# Side-chain replacements in a minibinder against chorismate mutase

The target is a chorismate mutase from Rhodobacterales, possibly a single domain of a larger protein.

Target sequence: MARPAPETIETMADLRVCIDEIDSALVALLAERERYTNRAPALKAREGIAARAPGRIEAVLGHVRDKAAAGGLDPDLAEAMWRIMIETVIAREERVIGTEGKDG

The site comprises a helical stretch bearing Arg35, Asn38, Arg39, Ala42, Ala45 and Arg46, the following loop at Glu47 to Ile49, and a second segment from Arg95 to Lys102. The binder has 94 residues and meets this surface with two helices.

Starting binder sequence: HHHLTKAEKEKDKQRRLRMNTALYNNLPDTMAETAEKIKENKKKLKEAEAEGGEEGEARAADLKQGIANLKDDLAMFKEMRVQAAKDIKALLAQ

All structures and effects described here are computed by a model and, however plausible, have not been checked by experiment. Each mutant is built on the best design so far, the incumbent, and compared with it.

## 1. M19L

The M19L replacement is predicted to be damaging. In the first helix, leucine keeps methionine's contacts with target Ala45 and Gly48 and adds Ile97. Around it, however, binder Arg16 loses its hydrogen bond to the target backbone, Leu23 loses side-chain contact with target Val96, and Arg15 shifts from target Glu100 toward the like-charged Lys102. The branched side chain may disturb its neighbours, and Met19 stays.

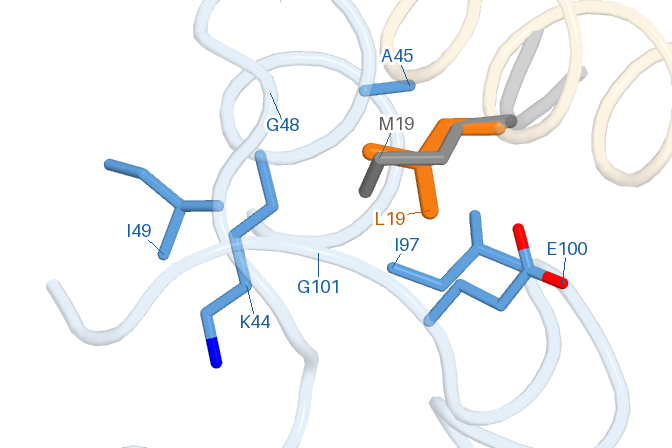
M19L near target Ala45, Gly48 and Ile97, with the old side chain gray, the new one orange and target residues blue. Only one of the repeated predictions is pictured each time, with dashes for its possible hydrogen bonds; the text follows the consensus of the predictions, so the two can differ.

## 2. N20L

Predicted affinity increases with N20L. Asparagine donates a hydrogen bond to the backbone of target Ala45, whereas leucine simply rests against that residue. Binder Leu23 also gains contact with target Pro41, and Met80 with target Arg39. Nonpolar cover for the alanine is apparently worth more than the lost bond, and this mutant becomes the incumbent.

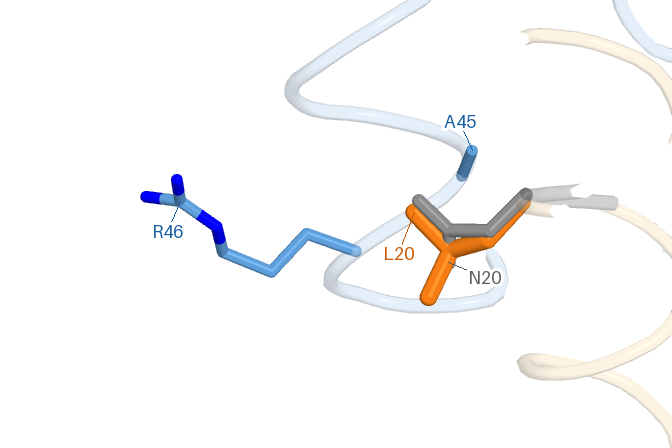
N20L beside target Ala45 and Arg46.

## 3. R16E/M80I

R16E/M80I is a much poorer predicted binder. Binder Arg16 hydrogen-bonds to the backbone of target Arg46 and lies along Glu47 and Gly48, while glutamate, which cannot donate that bond, only grazes the target. In the second helix, Ile80 keeps target Ala42 but loses Arg39, and the salt bridge from binder Asp87 to target Arg46 disappears. Either replacement could contribute, and neither is kept.

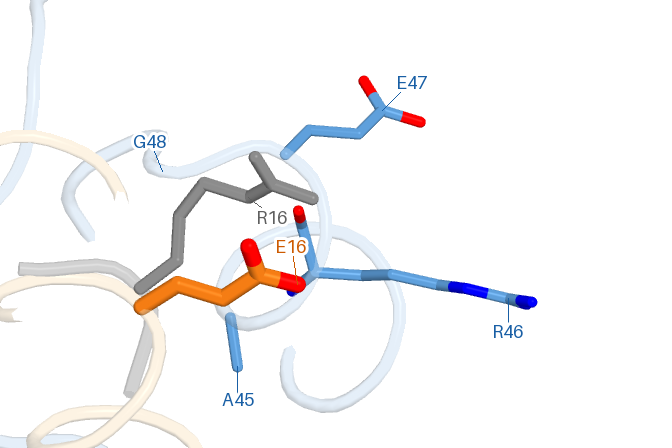
R16E beside target Ala45, Arg46, Glu47 and Gly48.

## 4. D29E

D29E is predicted to be tolerated, with essentially no change. Neither acid makes a lasting contact with the target from this position in the first helix, so the extra methylene has little to act on. The incumbent keeps Asp29.

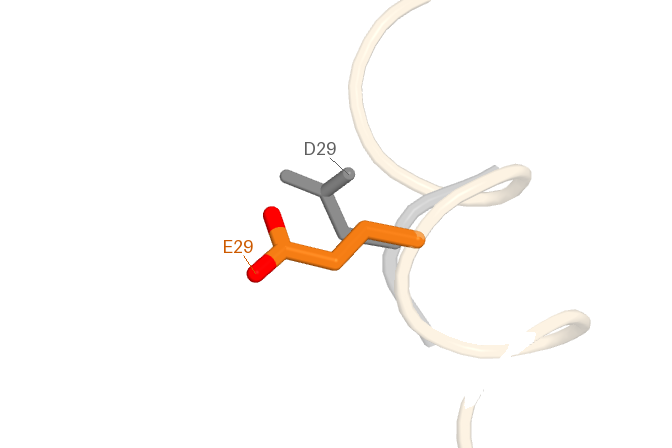
D29E, with no target residue near enough to be drawn.

## 5. R16S

The predicted effect of R16S is negative. Serine hydrogen-bonds to the backbone of target Ala45 and Arg46 but gives up arginine's contacts with Glu47 and Gly48, and binder Arg15 leaves target Gly101 and nears Lys102. A backbone bond alone seems insufficient without a long side chain lying along the loop. Arg16 is retained.

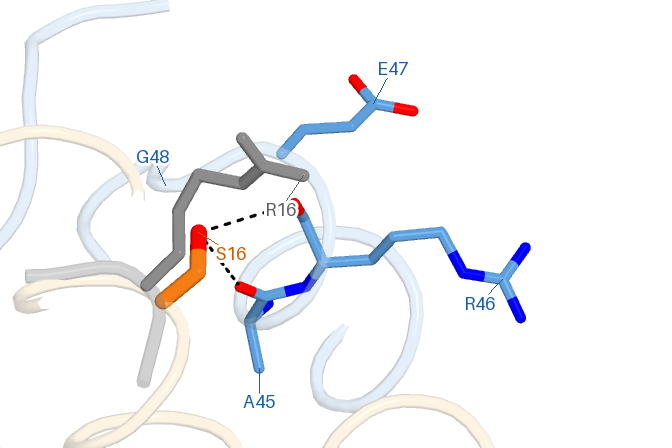
R16S beside target Ala45, Arg46, Glu47 and Gly48.

## 6. R16E/D73M

R16E/D73M scores far below the incumbent and is discarded. Met73 rests against target Arg35 and Asn38, which aspartate only brushes at this stage. Glu16 again forfeits the backbone bond and close contact with the loop, and it brings a negative charge near target Glu47. Both mutants carrying R16E fare very poorly, which casts suspicion on it without isolating it.

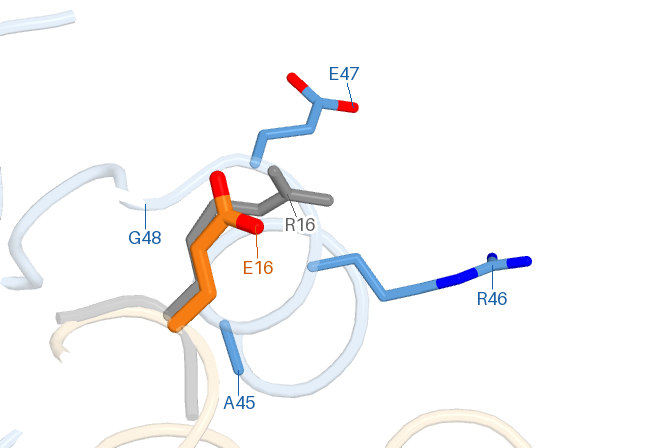
R16E near the target segment from Ala45 to Gly48.

## 7. L20M

With L20M, predicted affinity is about unchanged. Methionine covers target Ala45 as leucine does and also reaches Arg46, to no evident benefit. Either nonpolar side chain appears to serve, and Leu20 remains.

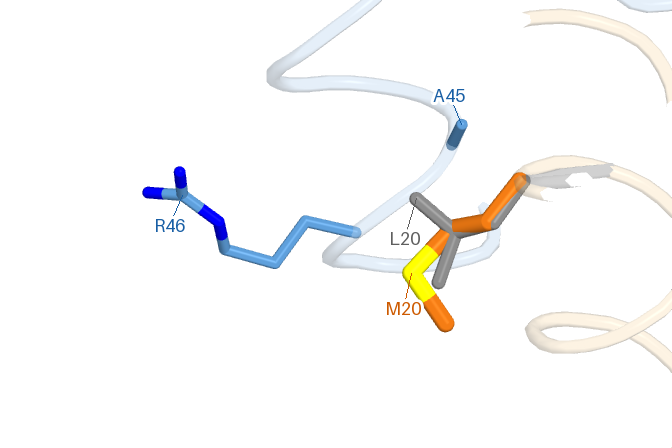
L20M beside target Ala45 and Arg46.

## 8. M80D

M80D is predicted to be advantageous. Where methionine merely leans on target Arg39, aspartate forms a salt bridge with it while still touching Ala42. Binder Asp73 also gains a hydrogen bond to target Asn38. Charge complementarity with this arginine-rich helix is the likely reason, and the mutant takes over as the incumbent.

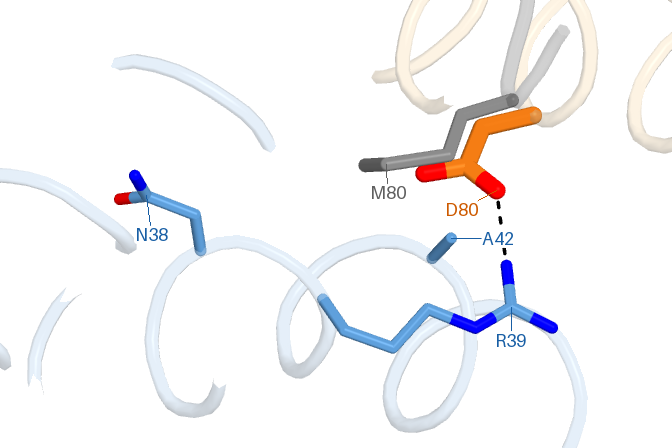
M80D facing target Asn38, Arg39 and Ala42.

## 9. A22N/F77Y

A22N/F77Y scores level with the incumbent. Asn22 keeps alanine's contact with target Ile97 and adds a hydrogen bond to its backbone, while Tyr77 keeps phenylalanine's contact with target Asn38 and bonds to it too. The new bonds may only repay the cost of taking polar groups out of water. The pair is not adopted.

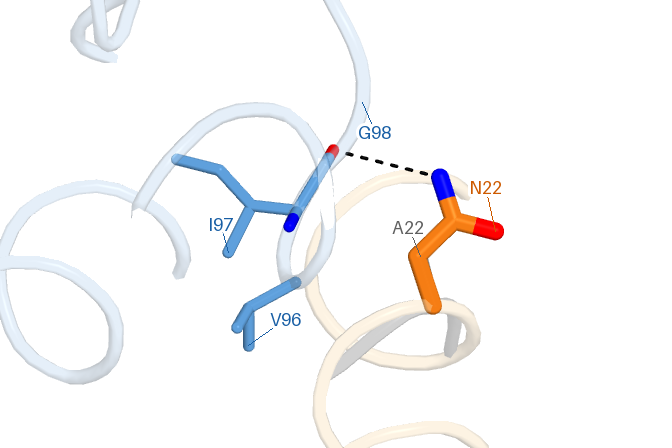
A22N beside target Val96, Ile97 and Gly98.

## 10. D12S/L23F

The predicted effect of D12S/L23F is neutral. Ser12 gives up only a marginal contact with target Lys102. Phe23 occupies much the same nonpolar patch as leucine, trading target Ala45 for Val96 and preserving the main-chain bond to Val96, although binder Arg16 loses its bond to target Arg46. The patch seems to accept a larger hydrophobe, but the incumbent stands.

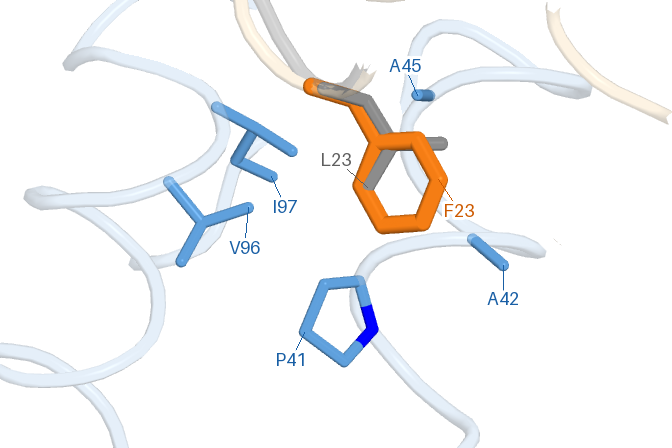
L23F among target Pro41, Ala42, Ala45, Val96 and Ile97.

## 11. A22N/D72G

A22N/D72G is a better predicted binder and becomes the incumbent. Asn22 again bonds to the backbone of target Ile97. Asp72 has only slight contact with target Arg35, whereas Gly72 bonds to it through the main chain, and neighbouring Asp73 now settles against that arginine in a salt bridge. Removing a side chain may let Arg35 approach more closely. The neutral result of A22N/F77Y hints that glycine matters, but neither replacement is tested alone.

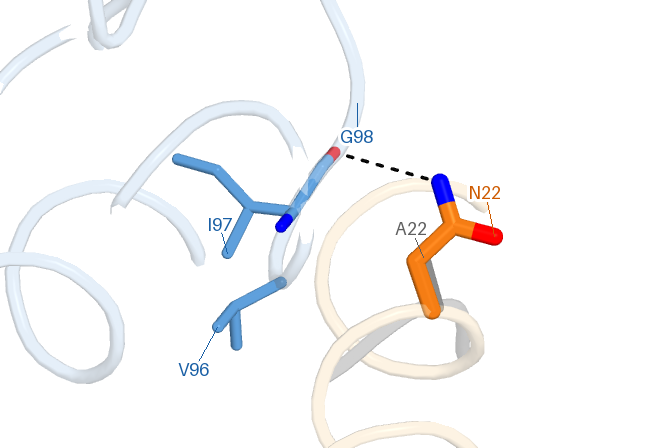
A22N near the target segment from Val96 to Gly98.

## 12. D12S/R16L

Predicted affinity decreases with D12S/R16L, so neither replacement is carried forward. Ser12 again loses only a faint contact with target Lys102. Leu16 cannot make arginine's bond to the target Arg46 backbone and merely skims the loop. Since D12S has appeared in a neutral mutant, the loss of Arg16 is the likelier cause.

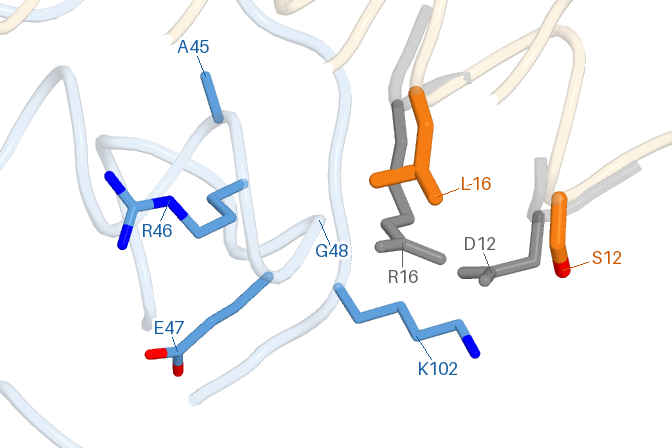
R16L and D12S with target Ala45 to Gly48 and Lys102.

## 13. M76K

M76K is predicted to be severely damaging. Binder Met76 lies across target Asn38 and Arg39, whereas lysine loses Asn38 and places a positive charge beside Arg39. In the other helix, binder Arg16 slips off target Glu47 and Gly48. Repulsion probably unsettles the wider interface, despite a few new contacts with target Ala45 and Arg46. Met76 stays.

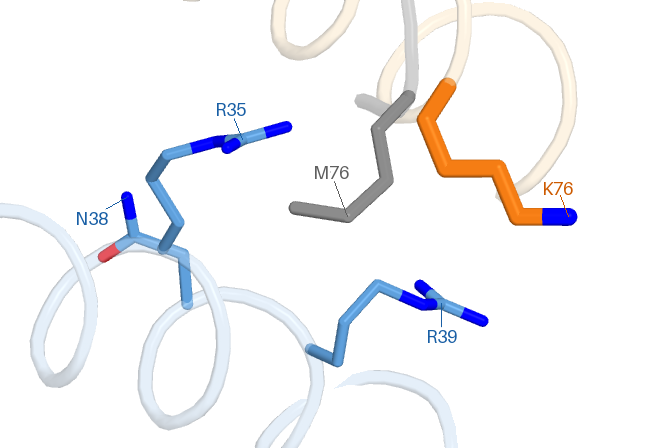
M76K facing target Arg35, Asn38 and Arg39.

## 14. L27D

L27D scores below the incumbent and is dropped. Both leucine and aspartate make only glancing contact with target Val96, so the local contacts do not explain the result. Binder Asp73 loses its salt bridge to target Arg35, perhaps because the new charge disturbs how the binder's helices sit together.

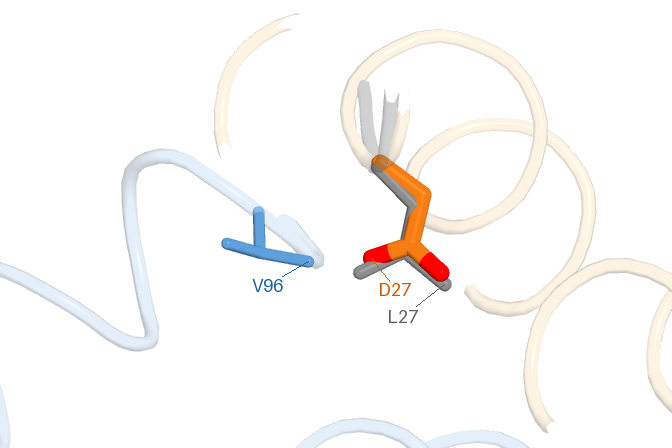
L27D near target Val96.

## 15. R18N

R18N is predicted to be tolerated, without gain. Arginine's salt bridge and close contact with target Glu100 give way to a hydrogen bond from asparagine. A neutral polar partner seems adequate for this loop residue, though the incumbent keeps Arg18.

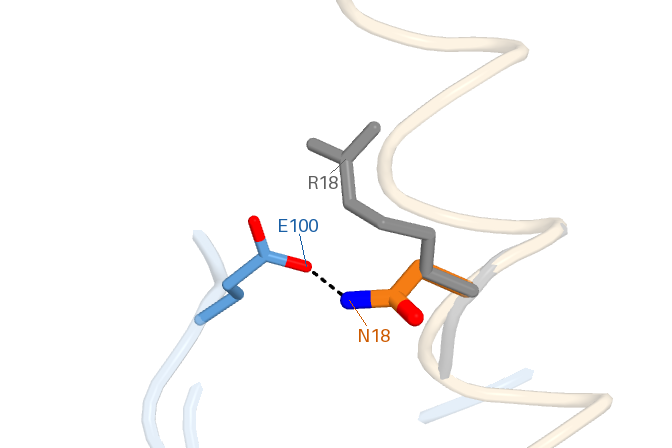
R18N beside target Glu100.

## 16. D80A

D80A is a poorer predicted binder. Alanine cannot form the salt bridge to target Arg39 and hardly reaches Ala42, and binder Asp73 also loses its bridge to target Arg35. Aspartate thus outperforms both the larger methionine and the smaller alanine, suggesting that its charge is what counts. Asp80 is retained.

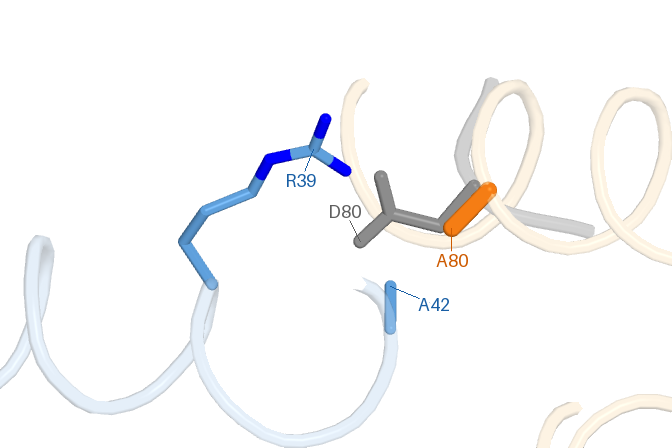
D80A facing target Arg39 and Ala42.

## 17. M19L/F77E

The predicted effect of M19L/F77E is strongly negative. Leu19 gains target Ile97 but loses Gly101, and binder Arg15 and Leu23 shed contacts as they do with M19L alone. Glu77 abandons the contact that phenylalanine makes with target Asn38. The drop is larger than for M19L on the starting design, so losing the ring probably adds to it. Both replacements are rejected.

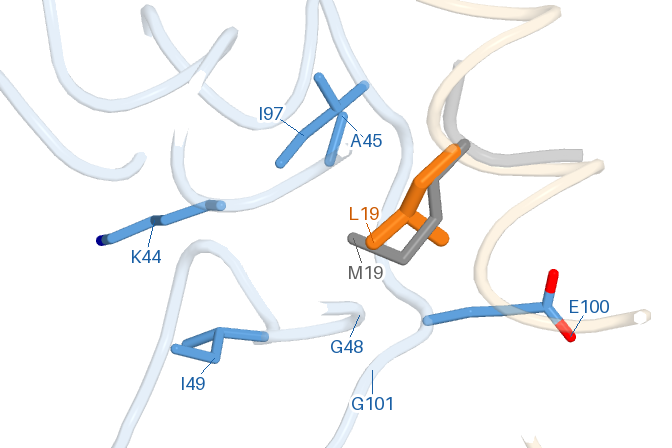
M19L among target Ala45, Gly48, Ile97, Glu100 and Gly101.

## 18. M19Q/N26L

Predicted affinity decreases sharply with M19Q/N26L, and the incumbent is unchanged. Gln19 keeps target Ala45 and Gly48, but exchanges methionine's contacts with Glu100 and Gly101 for bonds to the backbone of Ile49 and Glu100. Leu26 still touches target Val96 but cannot make asparagine's bonds to the Arg95 and Val96 backbone. Those lost bonds and the added polarity at position 19 are both plausible causes.

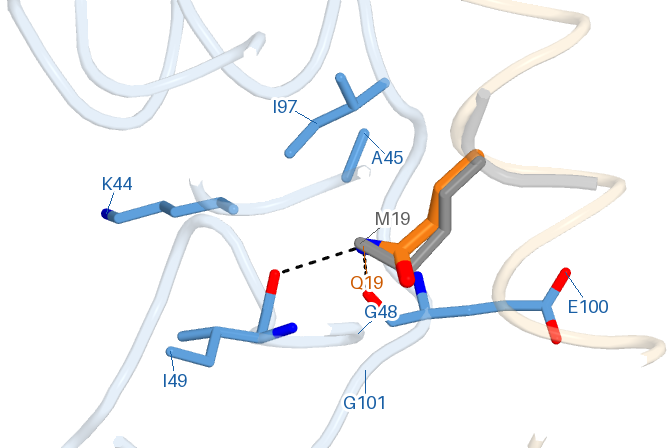
M19Q among target Ala45, Gly48, Ile49, Glu100 and Gly101.

## 19. D12E/N26G

D12E/N26G is predicted to be damaging and is not kept. Position 12 moves its weak contact from target Lys102 to Glu47 and Gly48, from which binder Arg16 withdraws. Gly26 loses all of asparagine's contacts with target Arg95 and Val96. Both mutants lacking Asn26 do worse, consistent with a role in capping the target helix, although each carries a second replacement.

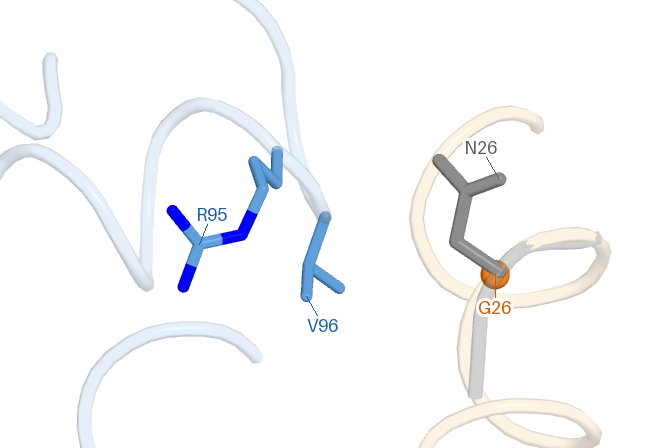
N26G beside target Arg95 and Val96.

## Final design and preferences of the target

The best design carries N20L/A22N/D72G/M80D. It is a far better predicted binder than the starting design, and its interface is modelled with confidence.

Final binder sequence: HHHLTKAEKEKDKQRRLRMLTNLYNNLPDTMAETAEKIKENKKKLKEAEAEGGEEGEARAADLKQGIANLKGDLAMFKEDRVQAAKDIKALLAQ

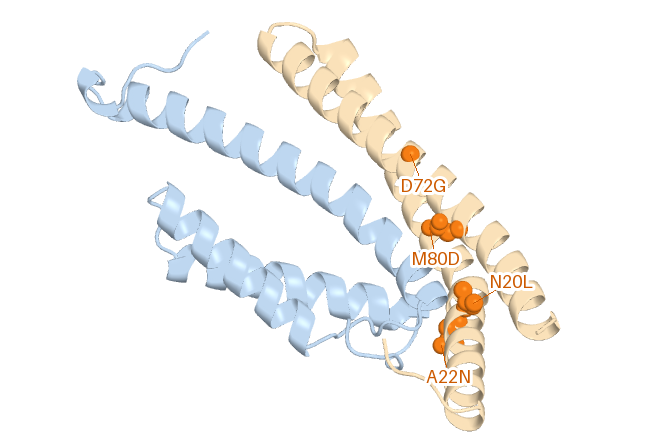
The final complex, with the target pale blue, the binder pale orange and side chains that differ from the start as orange spheres.

Along the target's arginine-rich helix, the predictions favor well-placed acids on the binder: Asp73 for target Arg35, Asp80 for Arg39 and Asp87 for Arg46. Between these, they favor uncharged bulk, with Met76 across target Asn38 and Arg39 and an aromatic residue at position 77. Gly72, introduced together with Asn22, offers its backbone to target Arg35.

In the binder's first helix, the predictions favor nonpolar side chains over the patch formed by target Pro41, Ala42, Ala45, Val96 and Ile97: methionine at 19, leucine or methionine at 20, and leucine or phenylalanine at 23. Around them, the target's backbone is best met by hydrogen-bond donors, notably the long Arg16 at target Arg46 and Asn26 at target Arg95 and Val96, with Asn22 adding a bond to target Ile97. Position 18 accepts arginine or asparagine, and position 29 either acid.

The predictions argue against a positive charge at binder position 76, alanine at 80, leucine at 19 and aspartate at 27, and against giving up Arg16. Evidence from paired replacements also discourages an acid at 77 and the removal of Asn26. Extra contacts or hydrogen bonds do not by themselves ensure higher predicted affinity.